Biochemist: The target is a type II toxin-antitoxin system RelE/ParE family toxin from Roseospira navarrensis: MRGRGRSRRSPVAESALRWASPALKALKAMPNPVRETVSFALVQARMGLTHLKAKPMKGLGPGVFEVALTHKGDAYRLIYTTRVEGVVFVAHCFVKKSTSGIKTPKHIIDAAEQRLKNF

The starting nanobody, numbered sequentially, is: QVQLVESGGGSVQAGGSLRLSCAASGSSLSFFLMGWYRQAPGKQRELVAAIINGRILLYADFVKGRFTISRDNAKNTVYLQMNSLKPEDTAVYYCKAELDSDPWFNSKDYYWGQGTQVTVSS

Co-folded model of the target and the binder:
């Protein structure tokens, strides 16, 4: 650990990544291409950047983002926040089946909101 | 424990090239992320390029095709080929590695090298 490169005079430029346990479990069950895109988006978030597919999420307060992507006709969503300095917290990860045209279901929004309060 | 050994830094004139290497050593080496960061005087450390899950390449926007990250899995080594260097690329370049087959819990299993200086003159 002594070669960590951290300067005593410079702040750490990178946020820690934290997960709601159900969100991590859901992501692990997703297809590899989905997990790869999510990994890319989260590395960018840890660096204070925003992935092209990440959009601010209405109704969950400032600093909350949704990554939306499609794979083989299914819509995948990741909800994360950067509102706490030094932390990227992933509150939800889920799939919308291809037969659904409905916006994010209320129970998903409610679950994400509760996890955002408690991390 | 993991140690990262960086090499390839030095001084070049603008328009020149350098190749950085970072070799990881230690027991039990399975990396979620290996990559390069840089820090110029008075600035925050910033990502340059990374390989995620051994497959996904990420470059900072300022790279604009000038740098290429690559890896040799057998040696747990990543390389940064830096072409068309500019004076604003002058910085200490750090290698980072994040371990774990479950990288999503990686907040405590990351390592930094000591850094190698890159200096680009006008």
């Amino acid at each position: 650990m002594r070669g960590r490169g951290r300067s005593r005079r410079s702040p750490v430029a990178e946020s820690a990544l934290r997960w709601a346990s159900p969100a991590l479990k859901a992501l692990k069950a997703m297809p590899n291409p989905v997990r790869e895109t999510v990994s890319f988006a989260l590395v960018q978030a840890r660096m204070g950047l925003t992935h092209l597919k990440a959009k601010p999420m209405k109704g969950l307060g400032p600093g909350v983002f949704e990554v939306a992507l499609t794979h083989k006709g299914d819509a995948y969503r990741l909800i994360y926040t950067t509102r706490v300095e030094g932390v990227v917290f992933v509150a939800h990860c889920f799939v919308k089946k291809s037969t659904s045209g409905i916006k994010t279901p209320k129970h998903i929004i409610d679950a994400a909101e509760q996890r955002l309060k408690n991390f | 424990q993991v140690q990262l050994v960086e090499s390839g830094g030095g001084s070049v004139q603008a328009g020149g090239s350098l190749r950085l290497s970072c070799a990881a050593s230690g027991s039990s080496l399975s990396f979620f992320l290996m990559g390069w960061y840089r820090q110029a005087p008075g600035k925050q450390r910033e990502l340059v390029a990374a390989i995620i899950n051994g497959r996904i390449l990420l470059y900072a926007d300022f790279v604009k095709g000038r740098f290429t990250i690559s890896r040799d899995n057998a040696k747990n080594t990543v390389y940064l080929q830096m072409n068309s260097l500019k004076p604003e690329d002058t910085a200490v370049y750090y290698c980072k590695a994040e371990l774990d087959s479950d990288p999503w819990f990686n907040s405590k299993d990351y390592y930094w090298g000591q850094g190698t200086q890159v200096t680009v003159s006008s």

Structural biologist: Every structure and every effect on binding here is a computed prediction, not a measurement.

Biochemist: What does I52H/K96R do to the nanobody?

Structural biologist: It is expected to reduce affinity. In the starting design, I52 in CDR2 rests against the target's F40 and V43, while K96 in CDR3 forms a salt bridge with target E14, close to the positive R46. The variant has no reliable pose. Histidine may be too polar for that hydrophobic patch, or arginine too bulky, but the two effects cannot be separated.

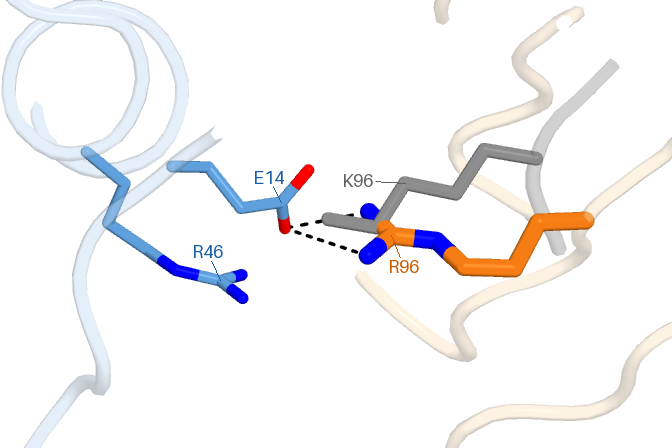
K96R near target E14 and R46, with the old side chain gray, the new one orange and target residues blue. The close-ups each come from a single predicted structure, whose polar contacts are dashed; the discussion ignores those that don't recur across predictions.

Biochemist: And I56F/L58I, both in CDR2?

Structural biologist: Predicted affinity increases, making this the current lead. F56 keeps isoleucine's contact with target F40, and I58 reaches F40 as well as the Q44 that leucine touched. The pose shifts, bringing binder F105 against target K28 and taking binder F32 off S39. Fuller hydrophobic cover of F40 may explain the gain, though neither mutation can claim it alone.

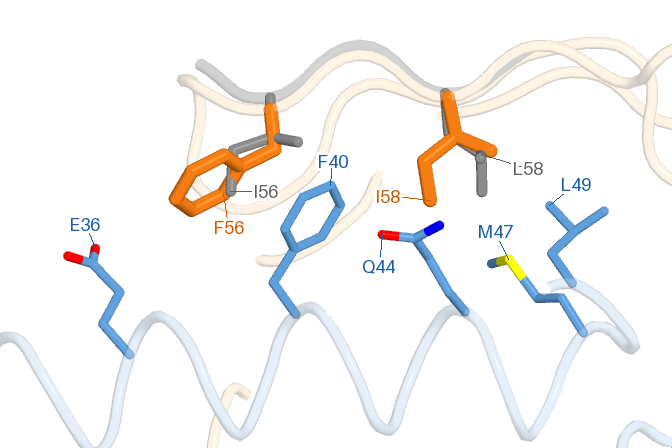
I56F/L58I near target E36, F40, Q44 and M47, with the old binder laid onto the new pose.

Biochemist: What about W104Y in CDR3?

Structural biologist: Predicted affinity is essentially unchanged, so tryptophan stays. W104 makes a backbone hydrogen bond to target W19 and packs against W19, L24, L27 and R35. Tyrosine touches only L24 and K28. Another aromatic ring seems tolerated, although the contacts don't explain why losing so much costs so little.

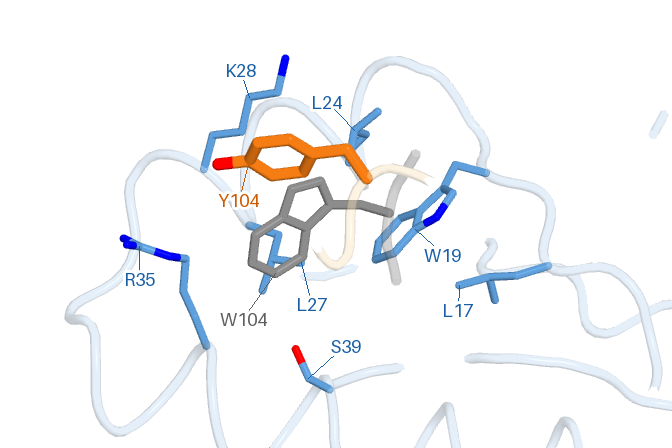
W104Y among target W19, L24, L27, K28 and R35.

Biochemist: How does the charge reversal K108E fare?

Structural biologist: It gives a predicted gain and is carried forward. K108 in CDR3 sat near the target's R46, positive against positive. Glutamate only grazes the target's arginine-rich stretch from G3 to R6, so relief of repulsion is a likelier reason than a new bond. Binder F32 also regains target S39 and I58 reaches M47, while N106 leaves L17.

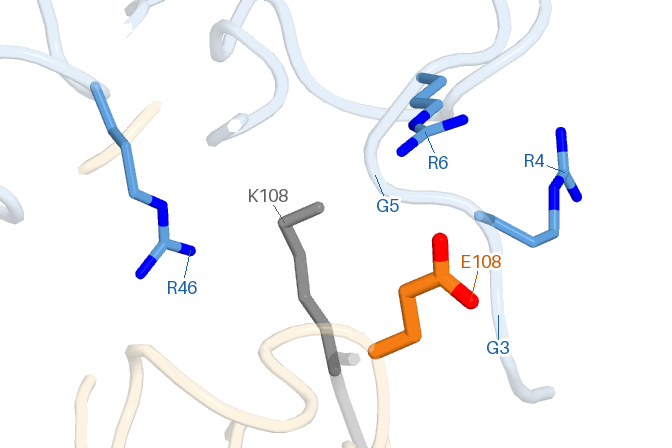
K108E with target G3, R4, G5, R6 and R46.

Biochemist: What happens with F105G?

Structural biologist: Predicted affinity decreases, and the current lead stands. F105 in CDR3 lay against target K28, whereas glycine just brushes L17 and R46. Its neighbor N106 picks up target A16 and L17, but binder F32, Y37 and R45 lose contacts with target S39, E14 and P11, respectively. In this setting, a more flexible loop may unsettle the wider interface.

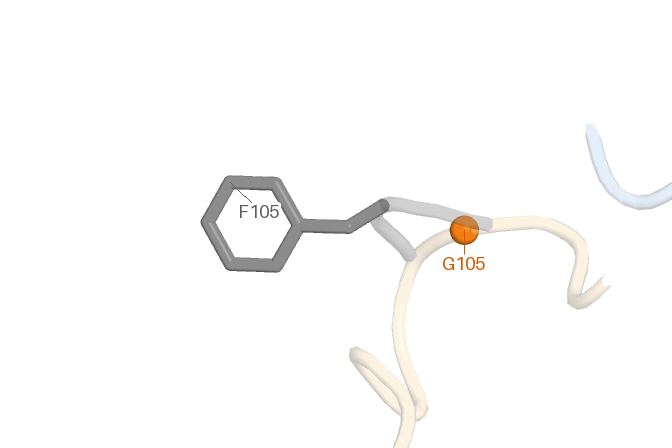
F105G with the old binder laid onto the new pose and no target residue close enough to be drawn.

Biochemist: And trimming CDR2 with I52V?

Structural biologist: That is expected to enhance affinity, and V52 joins the current lead. Valine touches the same target residues as isoleucine, F40 and V43, so the contacts don't explain the gain. Perhaps the smaller side chain fits more comfortably while keeping the patch hydrophobic.

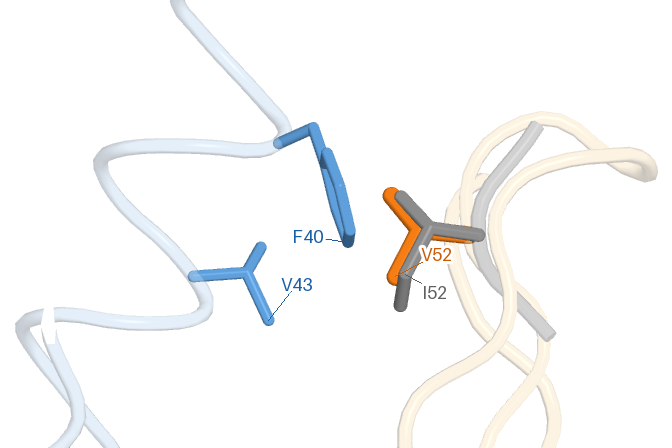
I52V against target F40 and V43.

Biochemist: What comes of E108Y/Y110R in CDR3?

Structural biologist: There is no appreciable change in predicted affinity, and neither is kept. E108 had settled against target R6 and Y110 against G3. Y108 finds no lasting partner, R110 lands near the like charge of target R46, and binder F105 loses its contact with L24. Those changes look unfavorable, so the contacts don't account for the tie.

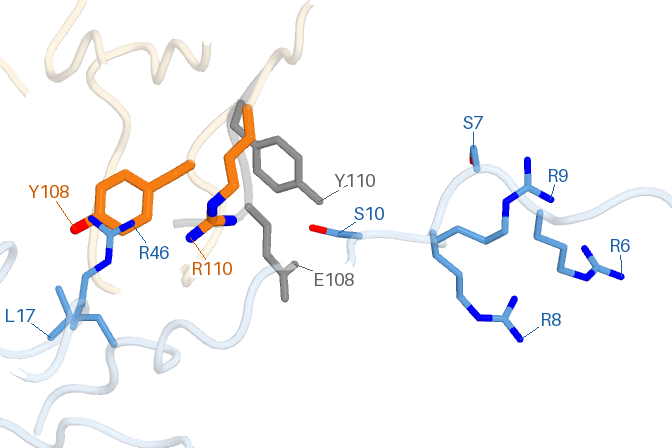
E108Y/Y110R with target R6 through S10, L17 and R46.

Biochemist: How about E98N/F105T/D109L, all in CDR3?

Structural biologist: The result is a predicted loss, so they are dropped. E98 formed a salt bridge with target R46, despite lying near the negative E14; asparagine merely skims E14. T105 gives up phenylalanine's packing on target L24, while L109 reaches R4 where aspartate had no regular partner. The pose moves: binder E108 pairs with R46 and L33 meets M47, but binder F32, Y37 and Q44 lose contacts. Removing E98's charge is a plausible cause, though it isn't isolated.

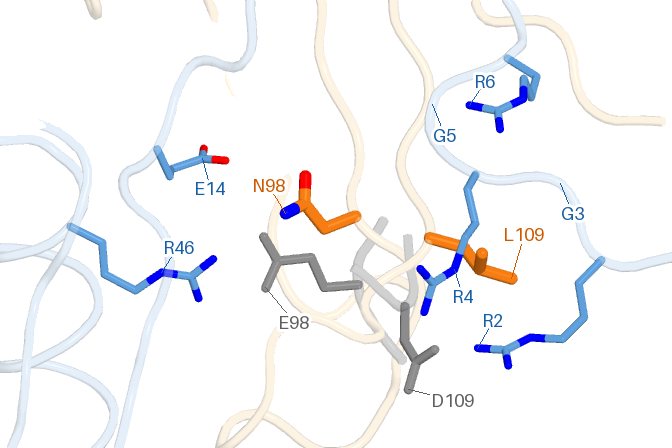
E98N and D109L with target R2 through R6, E14 and R46.

Biochemist: What does F56I do?

Structural biologist: Predicted affinity falls sharply, so F56 stays. Its ring packs against target E36 and F40, and with isoleucine no dependable pose emerges. The broad aromatic face probably matters here. The starting design did dock with I56, however, so the need for a ring seems to depend on the surrounding residues, such as V52 and I58.

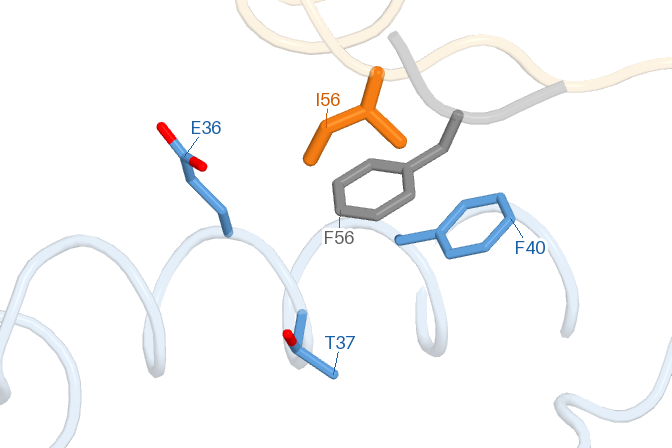
F56I beside target E36, T37 and F40.

Biochemist: And E98K/Y110N?

Structural biologist: A large predicted loss leaves the current lead in place. Lysine turns the salt bridge with target R46 into a meeting of positive charges, and N110 gives up tyrosine's contact with target G3. The pose shifts, and framework residues Y37, Q44 and R45 come away from target E14, A13 and P11. Repulsion is the natural suspect, but this pair alone cannot establish that.

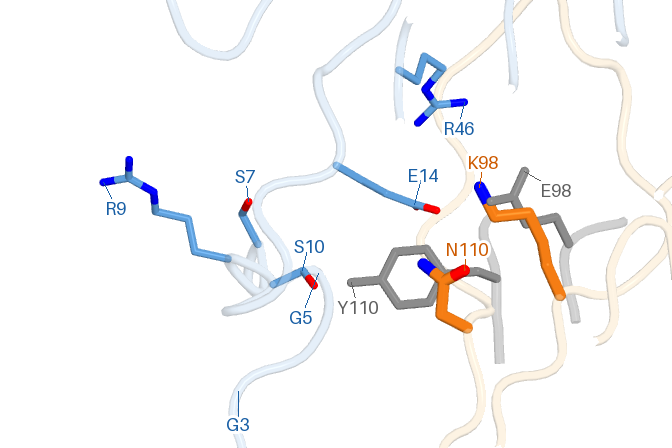
E98K/Y110N with target G3, G5, E14 and R46.

Biochemist: What about V52I/Y110W/Y111R?

Structural biologist: That is expected to reduce affinity greatly, and none is retained. I52 holds target F40 but loses valine's contact with V43. W110 no longer rests on target G3, and R111 loses tyrosine's hydrogen bond to R4. The binder shifts, and its framework loses contacts along target P11 to A13. Arginine may be unwelcome near such a basic stretch, and undoing V52 may add to the cost.

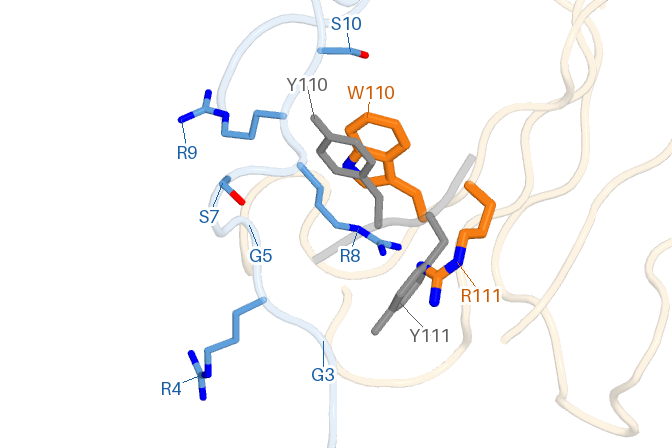
Y110W and Y111R near target G3, R4, G5 and S7 through S10.

Biochemist: What does Y110N do by itself?

Structural biologist: Predicted affinity holds steady, and the current lead is unchanged. Asparagine loses the contact with target G3 at no evident cost. This points to E98K as the main source of the large loss in E98K/Y110N.

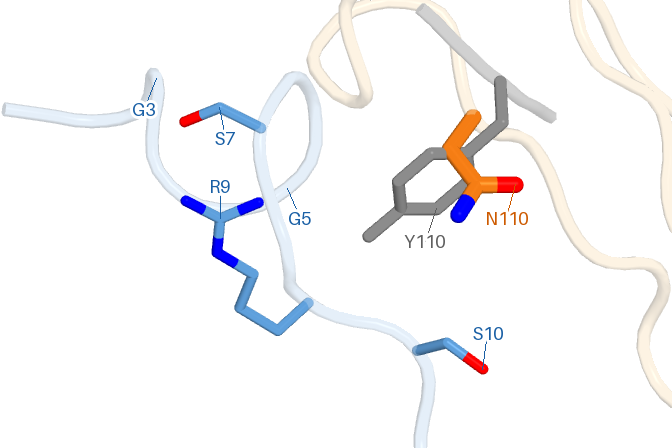
Y110N near target G3, G5, S7, R9 and S10.

Biochemist: And an acid there, Y110D?

Structural biologist: It is also neutral for predicted affinity, so tyrosine remains. Aspartate lies against target R6 instead of G3, without forming a salt bridge, and binder Q44 loses target A13. Simply placing negative charge near those arginines appears insufficient.

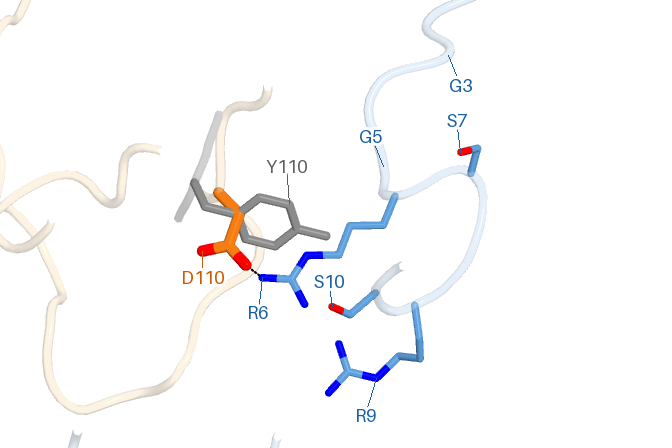
Y110D near target G3, G5, R6 and R9.

Biochemist: How does G54K/P103R/F105G turn out?

Structural biologist: Predicted affinity rises, and this becomes the current lead. Position 54 in CDR2 has no stable target contact before or after. In CDR3, R103 skims target L17, where proline had no steady partner, and G105 trades packing on L24 for a light touch on L17. Binder Y110 gains a hydrogen bond to target R46, while binder Q44 loses A13. F105G alone was a predicted loss in an earlier lead, so context matters. Replacing proline and adding glycine may let the loop settle differently, but no single mutation earns the credit.

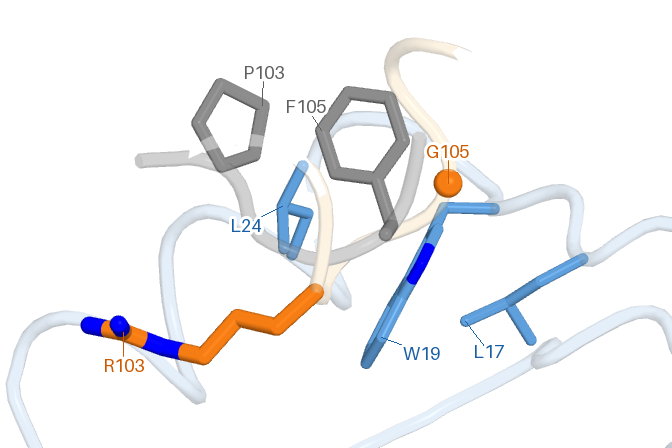
P103R and F105G near target L17, W19 and L24.

Biochemist: What about N53G/W104I?

Structural biologist: It brings a predicted loss and is set aside. N53 in CDR2 hydrogen-bonds to target S39 and the backbone of E36; glycine does neither. I104 still packs on target W19, L24 and L27 and adds K28, but loses R35, S39 and the backbone hydrogen bond to W19. In the shifted pose, binder D102 engages target K28 and R35, while binder R55 loses its salt bridge to E36, and F32 and Y37 also lose contacts. Either mutation could be responsible.

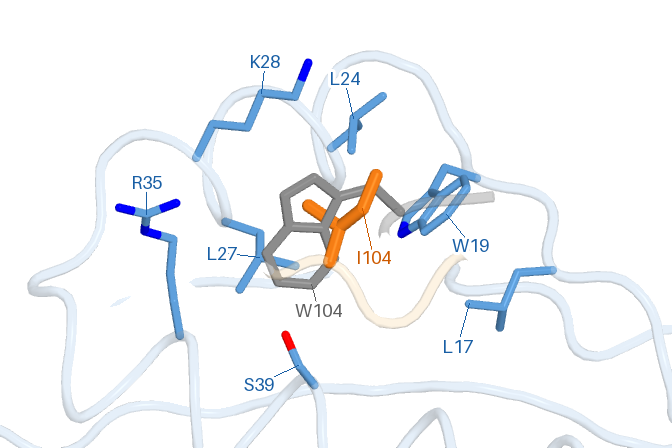
W104I among target W19, L24, L27, K28, R35 and S39.

Biochemist: Which design comes out best overall?

Structural biologist: The one carrying I52V/G54K/I56F/L58I/P103R/F105G/K108E. Its modelled interface is confident, and its predicted affinity is far above that of the start. Its sequence is: QVQLVESGGGSVQAGGSLRLSCAASGSSLSFFLMGWYRQAPGKQRELVAAIVNKRFLIYADFVKGRFTISRDNAKNTVYLQMNSLKPEDTAVYYCKAELDSDRWGNSEDYYWGQGTQVTVSS

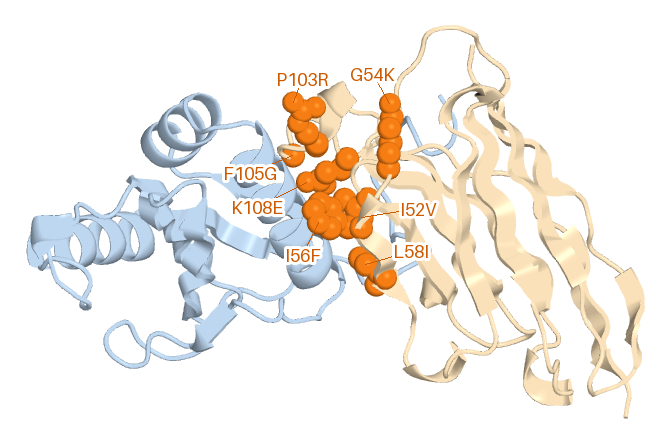
The final complex, with the target pale blue, the binder pale orange and side chains that differ from the start as orange spheres.

Biochemist: So what does this target want from a binder?

Structural biologist: The predictions favor hydrophobic cover for the target helix bearing F40, V43 and M47: a compact valine at binder position 52, an aromatic ring at 56 and isoleucine at 58, supported by F32, L33 and L47. Alongside, binder N53 supplies hydrogen bonds and R55 pairs with target E36. Binder W104 lies against target W19, L24 and L27, though tyrosine is tolerated, and framework Y37, R45 and W112 hold the target loop around V12.

They also favor matched charges: binder K96 with target E14, E98 with R46, and E108 with R18 in the final model. Position 110 accepts varied side chains, and glycine at 105 depends on context. The things to avoid are lysine at 98 or 108 near target R46, isoleucine in place of F56 in this CDR2, and combinations that strip away N53's hydrogen bonds or pull the framework off the target loop.